The target was a DUF6933 domain-containing protein from Algoriphagus; the chain used may be one domain of it.

Target sequence: MTLSLYSSKKLLPHLGKKFVSENPEVDPNSVHPIYCWYADVYFLNRAKYLIICNEVSRFSLCLGPYKVDPKANFMNHFKKVLEEKLKEILPDYMDYFKSINGYGRLTQTHRGAMANLSRLKIDLDYSKSYYLAFENRQLDLPLDFEDQAETFTTRNGEKGYFRPAENFVRRWNDFKSEQMG
Starting binder, a nanobody numbered sequentially along the chain: QVQLVESGGGSVQAGGSLRLSCAASGRTSSLVAMAWFRQAPGKERENVAVILLGLRKTYYAESVKGRFTISRDNAKNTVYLQMNSLKPEDTAVYYCAAKDPSSRAGVEPEDVAYWGQGTQVTVSS

Predicted complex (target, then binder):
Amino acid sequence: MTLSLYSSKKLLPHLGKKFVSENPEVDPNSVHPIYCWYADVYFLNRAKYLIICNEVSRFSLCLGPYKVDPKANFMNHFKKVLEEKLKEILPDYMDYFKSINGYGRLTQTHRGAMANLSRLKIDLDYSKSYYLAFENRQLDLPLDFEDQAETFTTRNGEKGYFRPAENFVRRWNDFKSEQMG
Amino acid sequence: QVQLVESGGGSVQAGGSLRLSCAASGRTSSLVAMAWFRQAPGKERENVAVILLGLRKTYYAESVKGRFTISRDNAKNTVYLQMNSLKPEDTAVYYCAAKDPSSRAGVEPEDVAYWGQGTQVTVSS
Repeated sequence: MTLSLYSSKKLLPHLGKKFVSENPEVDPNSVHPIYCWYADVYFLNRAKYLIICNEVSRFSLCLGPYKVDPKANFMNHFKKVLEEKLKEILPDYMDYFKSINGYGRLTQTHRGAMANLSRLKIDLDYSKSYYLAFENRQLDLPLDFEDQAETFTTRNGEKGYFRPAENFVRRWNDFKSEQMG
Repeated sequence: QVQLVESGGGSVQAGGSLRLSCAASGRTSSLVAMAWFRQAPGKERENVAVILLGLRKTYYAESVKGRFTISRDNAKNTVYLQMNSLKPEDTAVYYCAAKDPSSRAGVEPEDVAYWGQGTQVTVSS
């Protein structure tokens, strides 16, 4: 499997030419969605952060702060942070990473994933105000990100809610079952 | 564009409980947050609880923490305020409020896009 990342137009200049040259374009139909991630930039207190969302689960990460643009081998850094986070929620997390034999760049946006990132940015702006007003402290990324990104969602026509980490685990188990059959 | 209708207000003895409801209708898919404000006689309207509709994060004014719980019904676009251990100082008109992308991210009444009509809560000694 190719660990694949889409960068928003706003984020792409901050990843730079090395991101493009190091990571070949992938056909999204050749990669299972559980290995597809969508990234955007978020600015807080004159620092920049990357927020990255899984295509099928809405499980999300925050990287940073960055005062300068990320250096070469960004995908290795992303993979390392992802491994640390998946170890917390997925008993067989090593199987996810053992299947990765390369990195790729997605060039087509994904409406659902990018809509989730846009909503997350709005909610982070609101949380900044409410932390100050109600908790008398500042929002501190990436430290506060997991608490902020622990969500349930309602879609048109969908009832109930899910937590992104639980949904990632479900989607991973579905993928593993498909590989066995 | 969005209408908010509160219900569930009334009179209770100190130490009692009430549950307020706010039904949102109209163009509700654009909403980003819902909140409860209250206004006691002679005082300014104050934000007492907020729920973010994306992250499901909740925030409470210090005066109500541990006693009030804001929640939502995902299927019905309805937000609730469960008020427990009520005190006479909780006596106020309670207003449902909603924010959309045009709203400022703040706690002041002028940061709200839509208001309900208000419901009276009276807590007697």

The structures and the binding outcomes below were all computed; they reflect predicted interface quality, and no experiment stands behind them.

## Trial 1: L53N/Y59H

The first mutant changed two CDR2 residues of the parent sequence, at this point the starting binder. L53 made only slight contact with the target's R119. Y59 hydrogen-bonded to S127 and packed against S127, Y130, Y131 and F134. With L53N/Y59H introduced, binding to the target was predicted to weaken, so the parent stayed. The model did not settle on a reliable placement for either new side chain. Histidine is smaller and more polar than tyrosine, which may have suited this aromatic patch less well, though L53N could also have contributed.

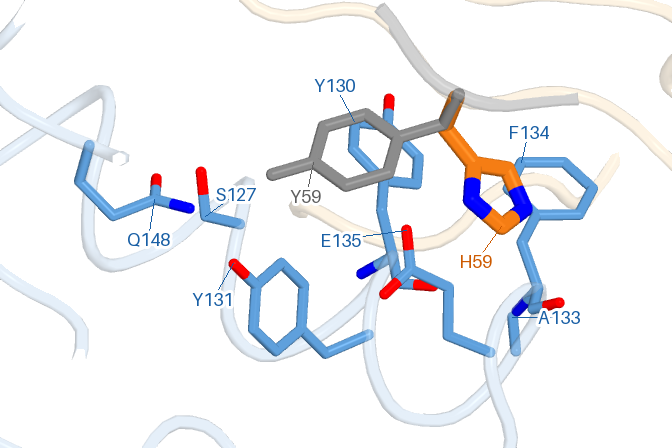
Close-up of Y59H laid onto the parent's pose, with the old side chain gray, the new one orange and target residues including S127, Y130, Y131 and F134 blue. In every panel, a dashed line is a polar contact in that particular model; the text goes by what most predictions agree on, which may be fewer bonds.

## Trial 2: L55V/R104Y

L55, in CDR2, packed against the target's L120, D123, Q148 and T151, and its backbone hydrogen-bonded to D123. R104, in CDR3, only grazed Y126. The L55V/R104Y mutant was predicted to be a weaker binder than the parent sequence, which was kept. V55 packed on D123 and F152, and its backbone bond moved to T151; Y104 still only grazed Y126. The shorter V55 lost its packing on L120 and Q148, but the contacts do not show whether that caused the drop.

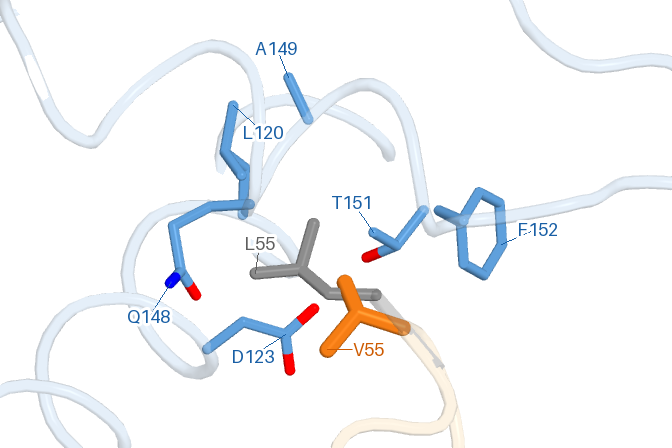
Close-up of L55V near the target's L120, D123, Q148, T151 and F152.

## Trial 3: A105P

A105, in CDR3, packed against the target's D125 and Y126, while its backbone hydrogen-bonded to S129. The predicted outcome of A105P for engagement of the target was essentially no change, and the parent sequence was retained. P105 kept the packing and the backbone bond alike. Proline is still a compact residue, which probably explains why it was tolerated here.

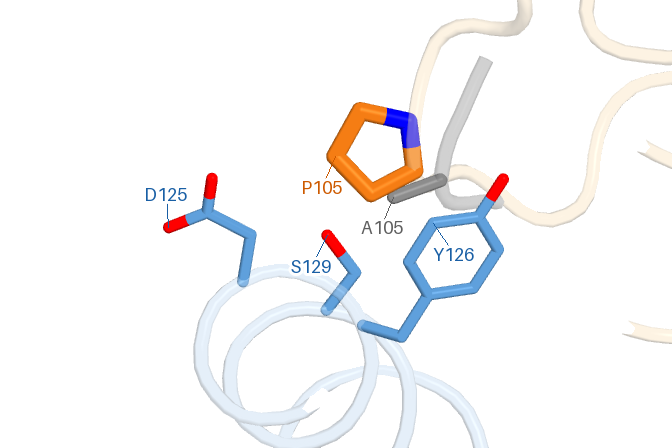
Close-up of A105P beside the target's D125, Y126 and S129.

## Trial 4: A105M

The same CDR3 alanine, with its contacts to D125, Y126 and S129, was next replaced by methionine. Computed for A105M: much weaker binding to the target. The parent sequence stood. No dependable position emerged for M105, so its contacts cannot be read. Since compact proline had been accepted at this position, the likeliest problem was the length of the methionine side chain.

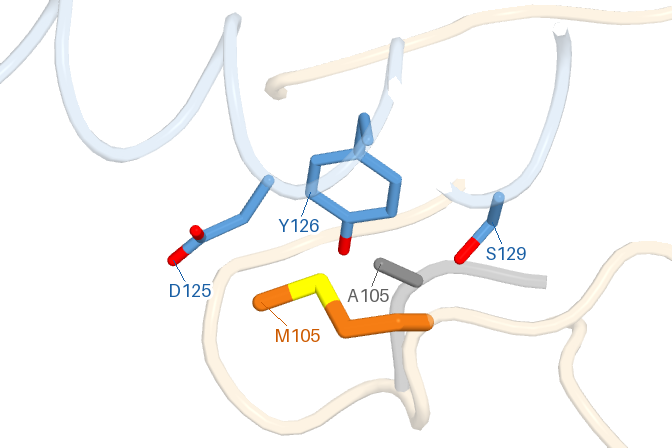
Close-up of A105M beside the target's D125, Y126 and S129.

## Trial 5: G54S/K99F

G54, in CDR2, hydrogen-bonded through its backbone to the target's D123. K99, in CDR3, packed on Y126 and hydrogen-bonded to Y130. With G54S/K99F introduced, binding to the target was predicted to improve, and both mutations were carried into a new parent sequence. The backbone of S54 now bonded to the backbone of A149, and F99 packed on Y126 without the bond to Y130. Elsewhere, the binder's R56 gained a salt bridge with E150, while Y59 lost its bond to S127. An aromatic ring against Y126 plausibly helped, but this pair alone cannot divide the credit.

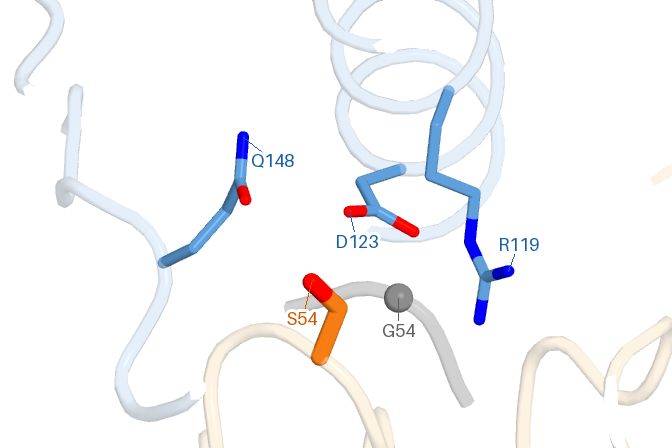
Close-up of G54S near the target's R119, D123 and Q148.

## Trial 6: A33Y

A33 sits in CDR1 and, in the new parent sequence, packed against the target's Y130. The A33Y mutant was predicted to be a far weaker binder than the parent, which was left unchanged. The model gave no trustworthy placement for Y33. A likely reason is size: tyrosine is much larger than alanine, and this spot lies close against the target.

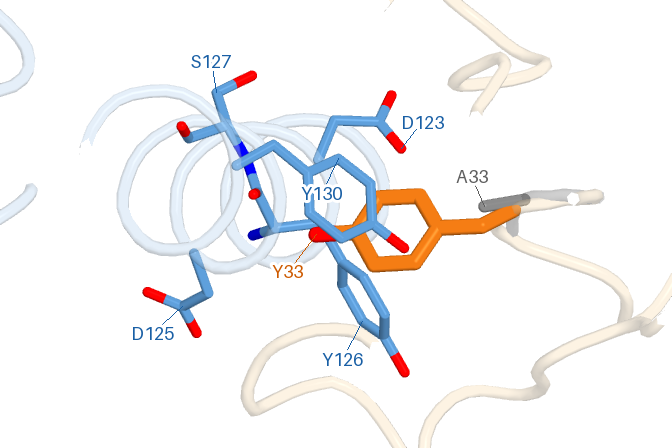
Close-up of A33Y laid onto the parent's pose, near the target's D123, Y126 and Y130.

## Trial 7: F99L

This mutation tested the CDR3 phenylalanine by itself. F99 packed against the target's Y126. The predicted outcome of F99L for engagement of the target was a loss, so F99 remained in the parent sequence. L99 still packed on Y126, and the binder's A33 gained contact with the same residue. With the contact itself preserved, the difference probably lay in its quality: leucine is greasy but has no aromatic ring to set against the tyrosine.

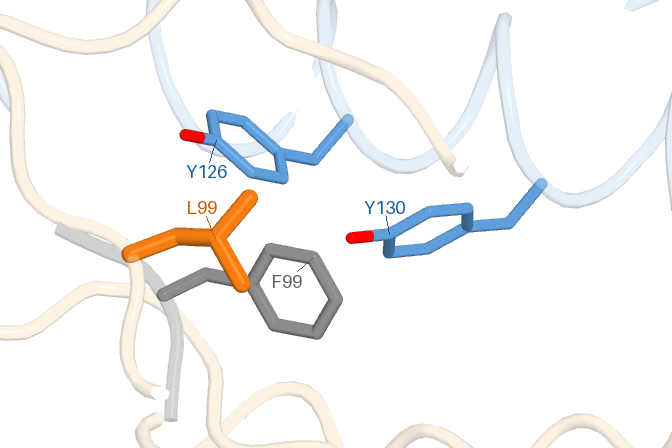
Close-up of F99L near the target's Y126 and Y130.

## Trial 8: L31E/G106R

L31, in CDR1, had no consistent contact with the target in the parent sequence. G106, in CDR3, lightly touched Y126, S129 and Y130. Computed for L31E/G106R: much weaker binding to the target. The parent was kept. Neither new side chain was placed reliably. Arginine is far bulkier than glycine and may not have fitted so near the target, but the two mutations were never separated.

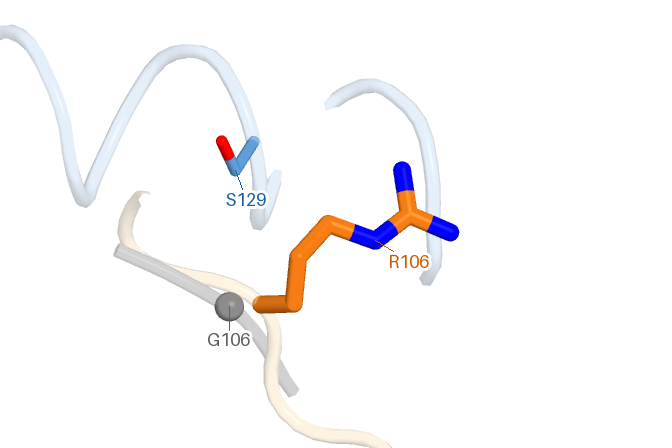
Close-up of G106R beside the target's S129.

## Trial 9: L52V

L52, in CDR2, packed against the target's Y126, S127 and Y130. With L52V introduced, binding to the target was predicted to weaken greatly, and L52 stayed in the parent sequence. V52 packed only on Y126. The binder's A33 and A61 picked up contacts with Y126 and F134, but these did not make up for the change. Valine is shorter than leucine and probably filled the space between the target's side chains less well.

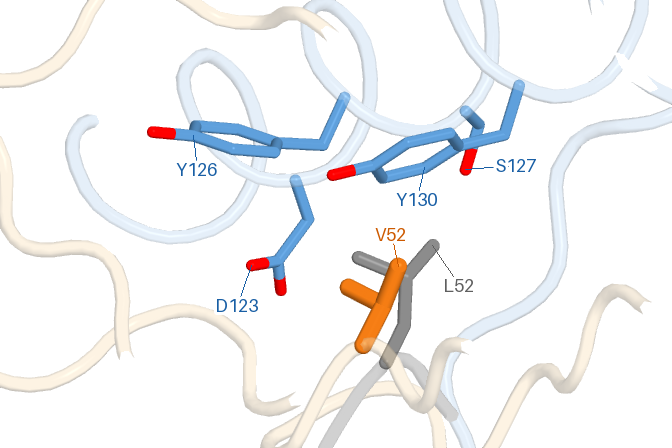
Close-up of L52V near the target's D123, Y126, S127 and Y130.

## Trial 10: V107G

V107, in CDR3, packed against the target's Y130, A133 and F134. The V107G mutant was predicted to be a weaker binder than the parent sequence, which was retained. G107 only brushed Y130. The binder's R56 exchanged its salt bridge with E150 for contacts with D147, and A105 no longer packed on D125. The simplest explanation is that glycine has no side chain with which to cover this greasy patch.

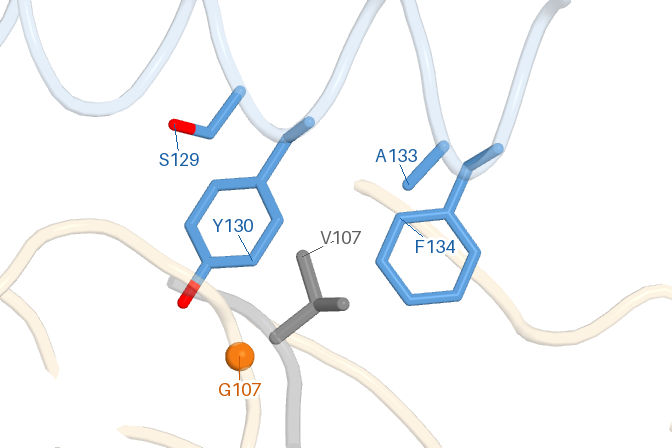
Close-up of V107G near the target's S129, Y130, A133 and F134.

## Trial 11: V50A/Y59I

Both residues lie in CDR2. V50 packed against the target's Y130 and F134, and Y59 against Y130, Y131 and F134. The predicted outcome of V50A/Y59I for engagement of the target was a large loss, and the parent sequence was unchanged. A50 kept only Y130, while I59 kept Y130 and F134 but not Y131. Both replacements are smaller, so reduced packing is a reasonable inference, with the shares of the two mutations unknown.

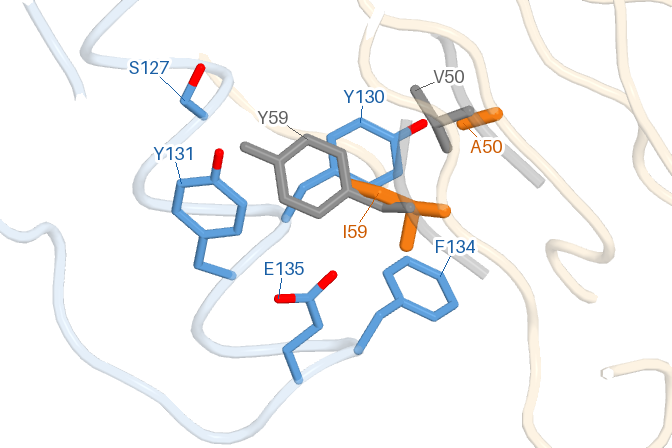
Close-up of V50A and Y59I near the target's Y130, Y131, F134 and E135.

## Trial 12: K57S/A105P

K57, in CDR2, packed against the target's Y131 and formed a salt bridge with E146. A105 packed on D125 and Y126, with its backbone bonded to S129. Computed for K57S/A105P: essentially unaltered binding to the target. Neither mutation was carried forward. S57 hydrogen-bonded to E146, and P105 kept its packing but not the backbone bond. Serine's polar group could still pair with the acidic E146, which may be why losing the lysine's charge cost little.

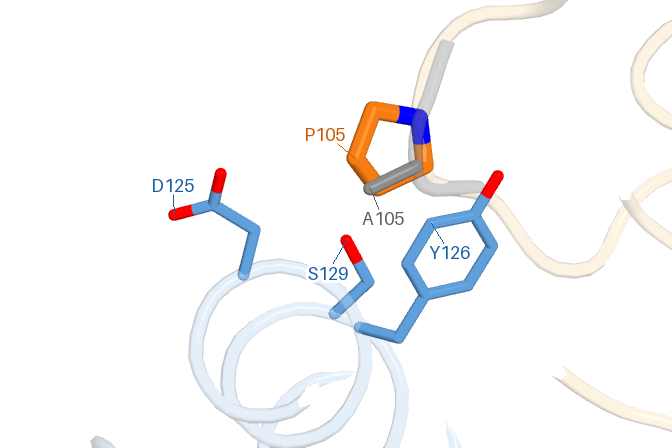
Close-up of A105P, from the K57S/A105P mutant, beside the target's D125, Y126 and S129.

## Trial 13: L55A

In the current parent sequence, L55 of CDR2 packed against the target's D123. With L55A introduced, binding to the target was predicted to stay about the same, and the parent was kept. A55 packed on Q148 instead. The binder's Y59 regained its hydrogen bond to S127, while R56 lost its salt bridge with E150. Position 55 apparently did not depend on leucine's full size.

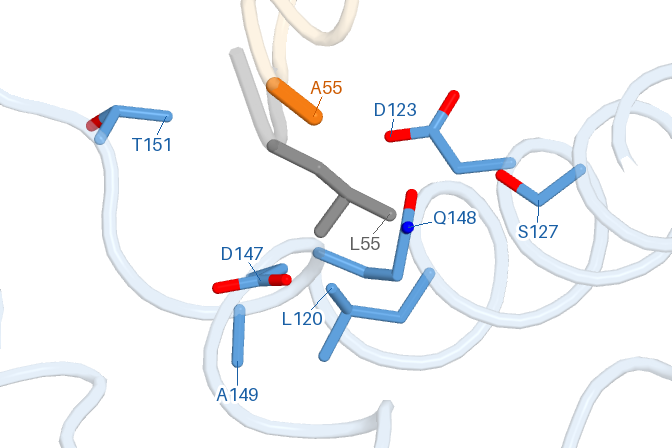
Close-up of L55A near the target's D123, Q148, A149 and T151.

## Trial 14: L55D/V107I

L55 again packed on the target's D123, and V107 on Y130, A133 and F134. The L55D/V107I mutant was predicted to be a far weaker binder than the parent sequence, which stood. The model placed neither new side chain dependably. An aspartate at 55 would put negative charge near the target's acidic D123, a plausible source of trouble, but V107I may have contributed.

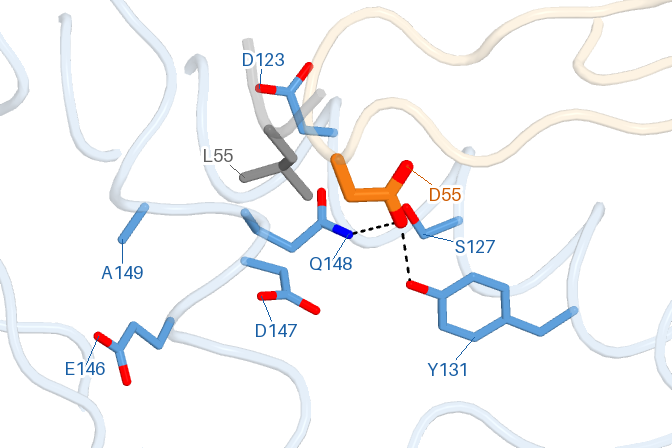
Close-up of L55D near the target's D123, E146, D147 and Q148.

## Trial 15: V50R/Y59F

V50 packed against the target's Y130 and F134, and Y59 against Y130, Y131 and F134. The predicted outcome of V50R/Y59F for engagement of the target was a loss, and the parent sequence was retained. R50 kept its packing and hydrogen-bonded to Y130; F59 kept its packing and added E135. R56 lost its salt bridge with E150. These largely preserved contacts do not clearly explain the drop.

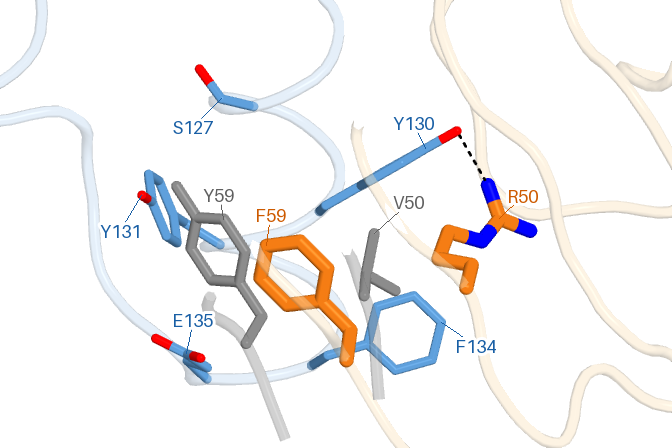
Close-up of V50R and Y59F near the target's Y130, Y131, F134 and E135.

## Trial 16: L55I/D100N

L55 packed on the target's D123, and D100, in CDR3, hydrogen-bonded to Y126 through its backbone. Computed for L55I/D100N: much weaker binding to the target. The parent sequence was unchanged. I55 packed on Q148, N100 held no consistent contact, and V107 lost A133. Since L55A had been tolerated, the lost bond at position 100 is a suspect, though unproven.

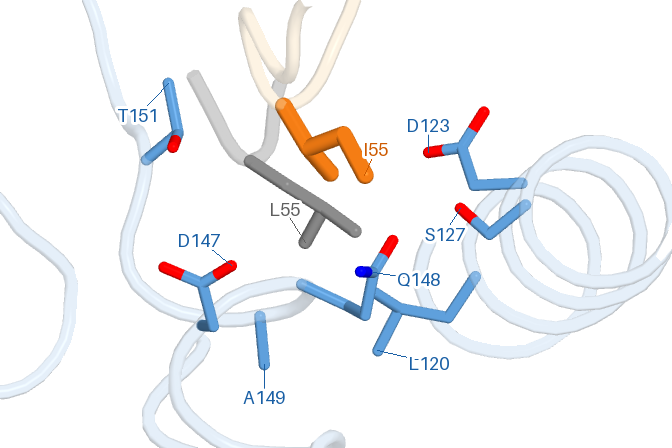
Close-up of L55I near the target's D123, Q148, A149 and T151.

## Trial 17: S54R

S54, in CDR2, touched the target through a backbone bond to the backbone of A149. With S54R introduced, binding to the target was predicted to improve, and R54 joined F99 in the new parent sequence. R54 formed a salt bridge with D123 and packed on R119 and F152, despite the like charge of R119. L55 also gained packing on Q148 and T151, while R56 lost its bridge to E150. The opposite charge of D123 probably favored arginine.

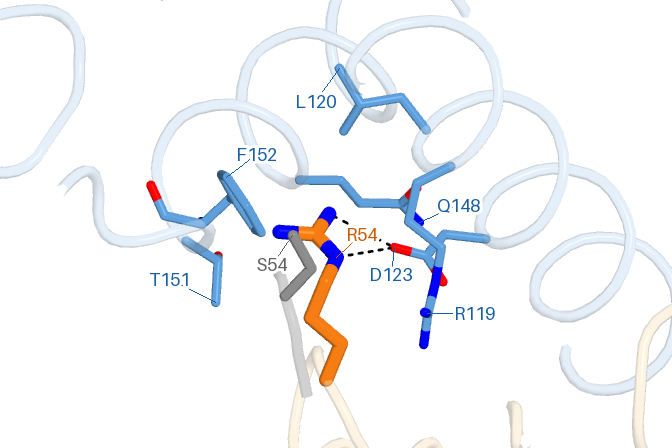
Close-up of S54R near the target's R119, D123, T151 and F152.

## Trial 18: A33P/R54G

A33 packed against the target's Y130, and R54 held the contacts just described. The A33P/R54G mutant was predicted to be a far weaker binder than the parent sequence, which was kept. P33 packed on Y126 and Y130, but G54 only skimmed R119, T151 and F152, and V32 lost its packing on I122 and Y126. Losing R54's charge pairing with D123 probably hurt, though A33P was not tested alone.

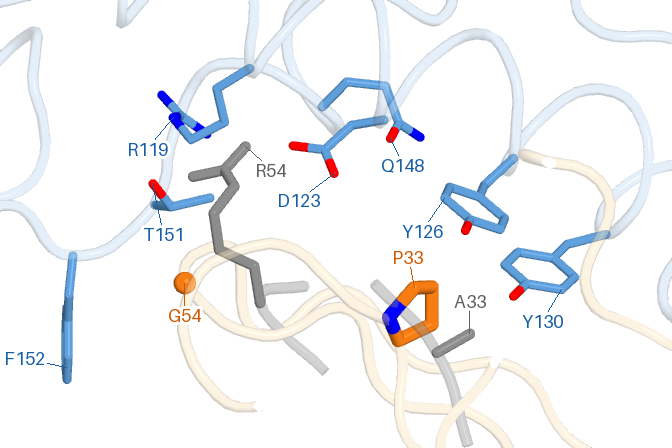
Close-up of A33P and R54G near the target's R119, D123, Y126, Y130 and F152.

## What this target wants from a binder

The best design overall was the parent sequence left standing after the last trial. It differed from the starting binder by G54R and K99F and was predicted to bind far better.

Best design: QVQLVESGGGSVQAGGSLRLSCAASGRTSSLVAMAWFRQAPGKERENVAVILLRLRKTYYAESVKGRFTISRDNAKNTVYLQMNSLKPEDTAVYYCAAFDPSSRAGVEPEDVAYWGQGTQVTVSS

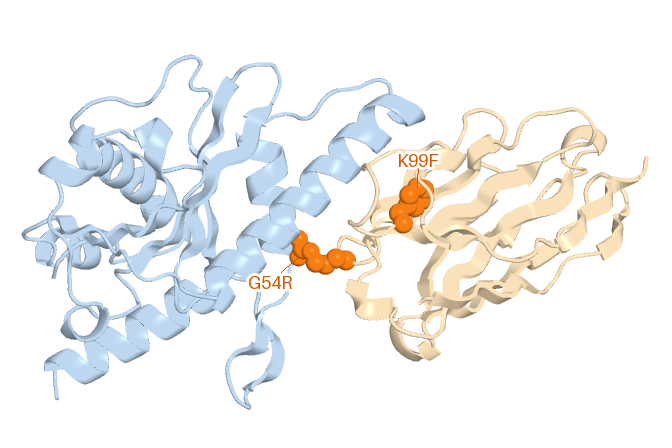
The whole final complex, with the target pale blue, the binder pale orange and the side chains that differ from the start shown as orange spheres.

The predictions favor a greasy, closely fitted surface against the target's Y126, Y130 and F134, with a positive charge at its edge. At 54, arginine is favored, facing D123; it beat serine directly. At 99, phenylalanine is favored against Y126, and leucine was weaker. L52 is best kept, since even valine cost a great deal. V107 needs a side chain; isoleucine there remains unresolved.

Positions 33 and 105 call for compact residues: tyrosine at 33 and methionine at 105 were both predicted to be very costly, while proline was accepted at 105. V50 and Y59 are safest unchanged, although their replacements were only tried in pairs. Position 55 tolerated alanine; aspartate, valine and isoleucine appeared only in weaker pairs, so their own effects are uncertain. K57 may be open to change, since serine was tolerated alongside A105P.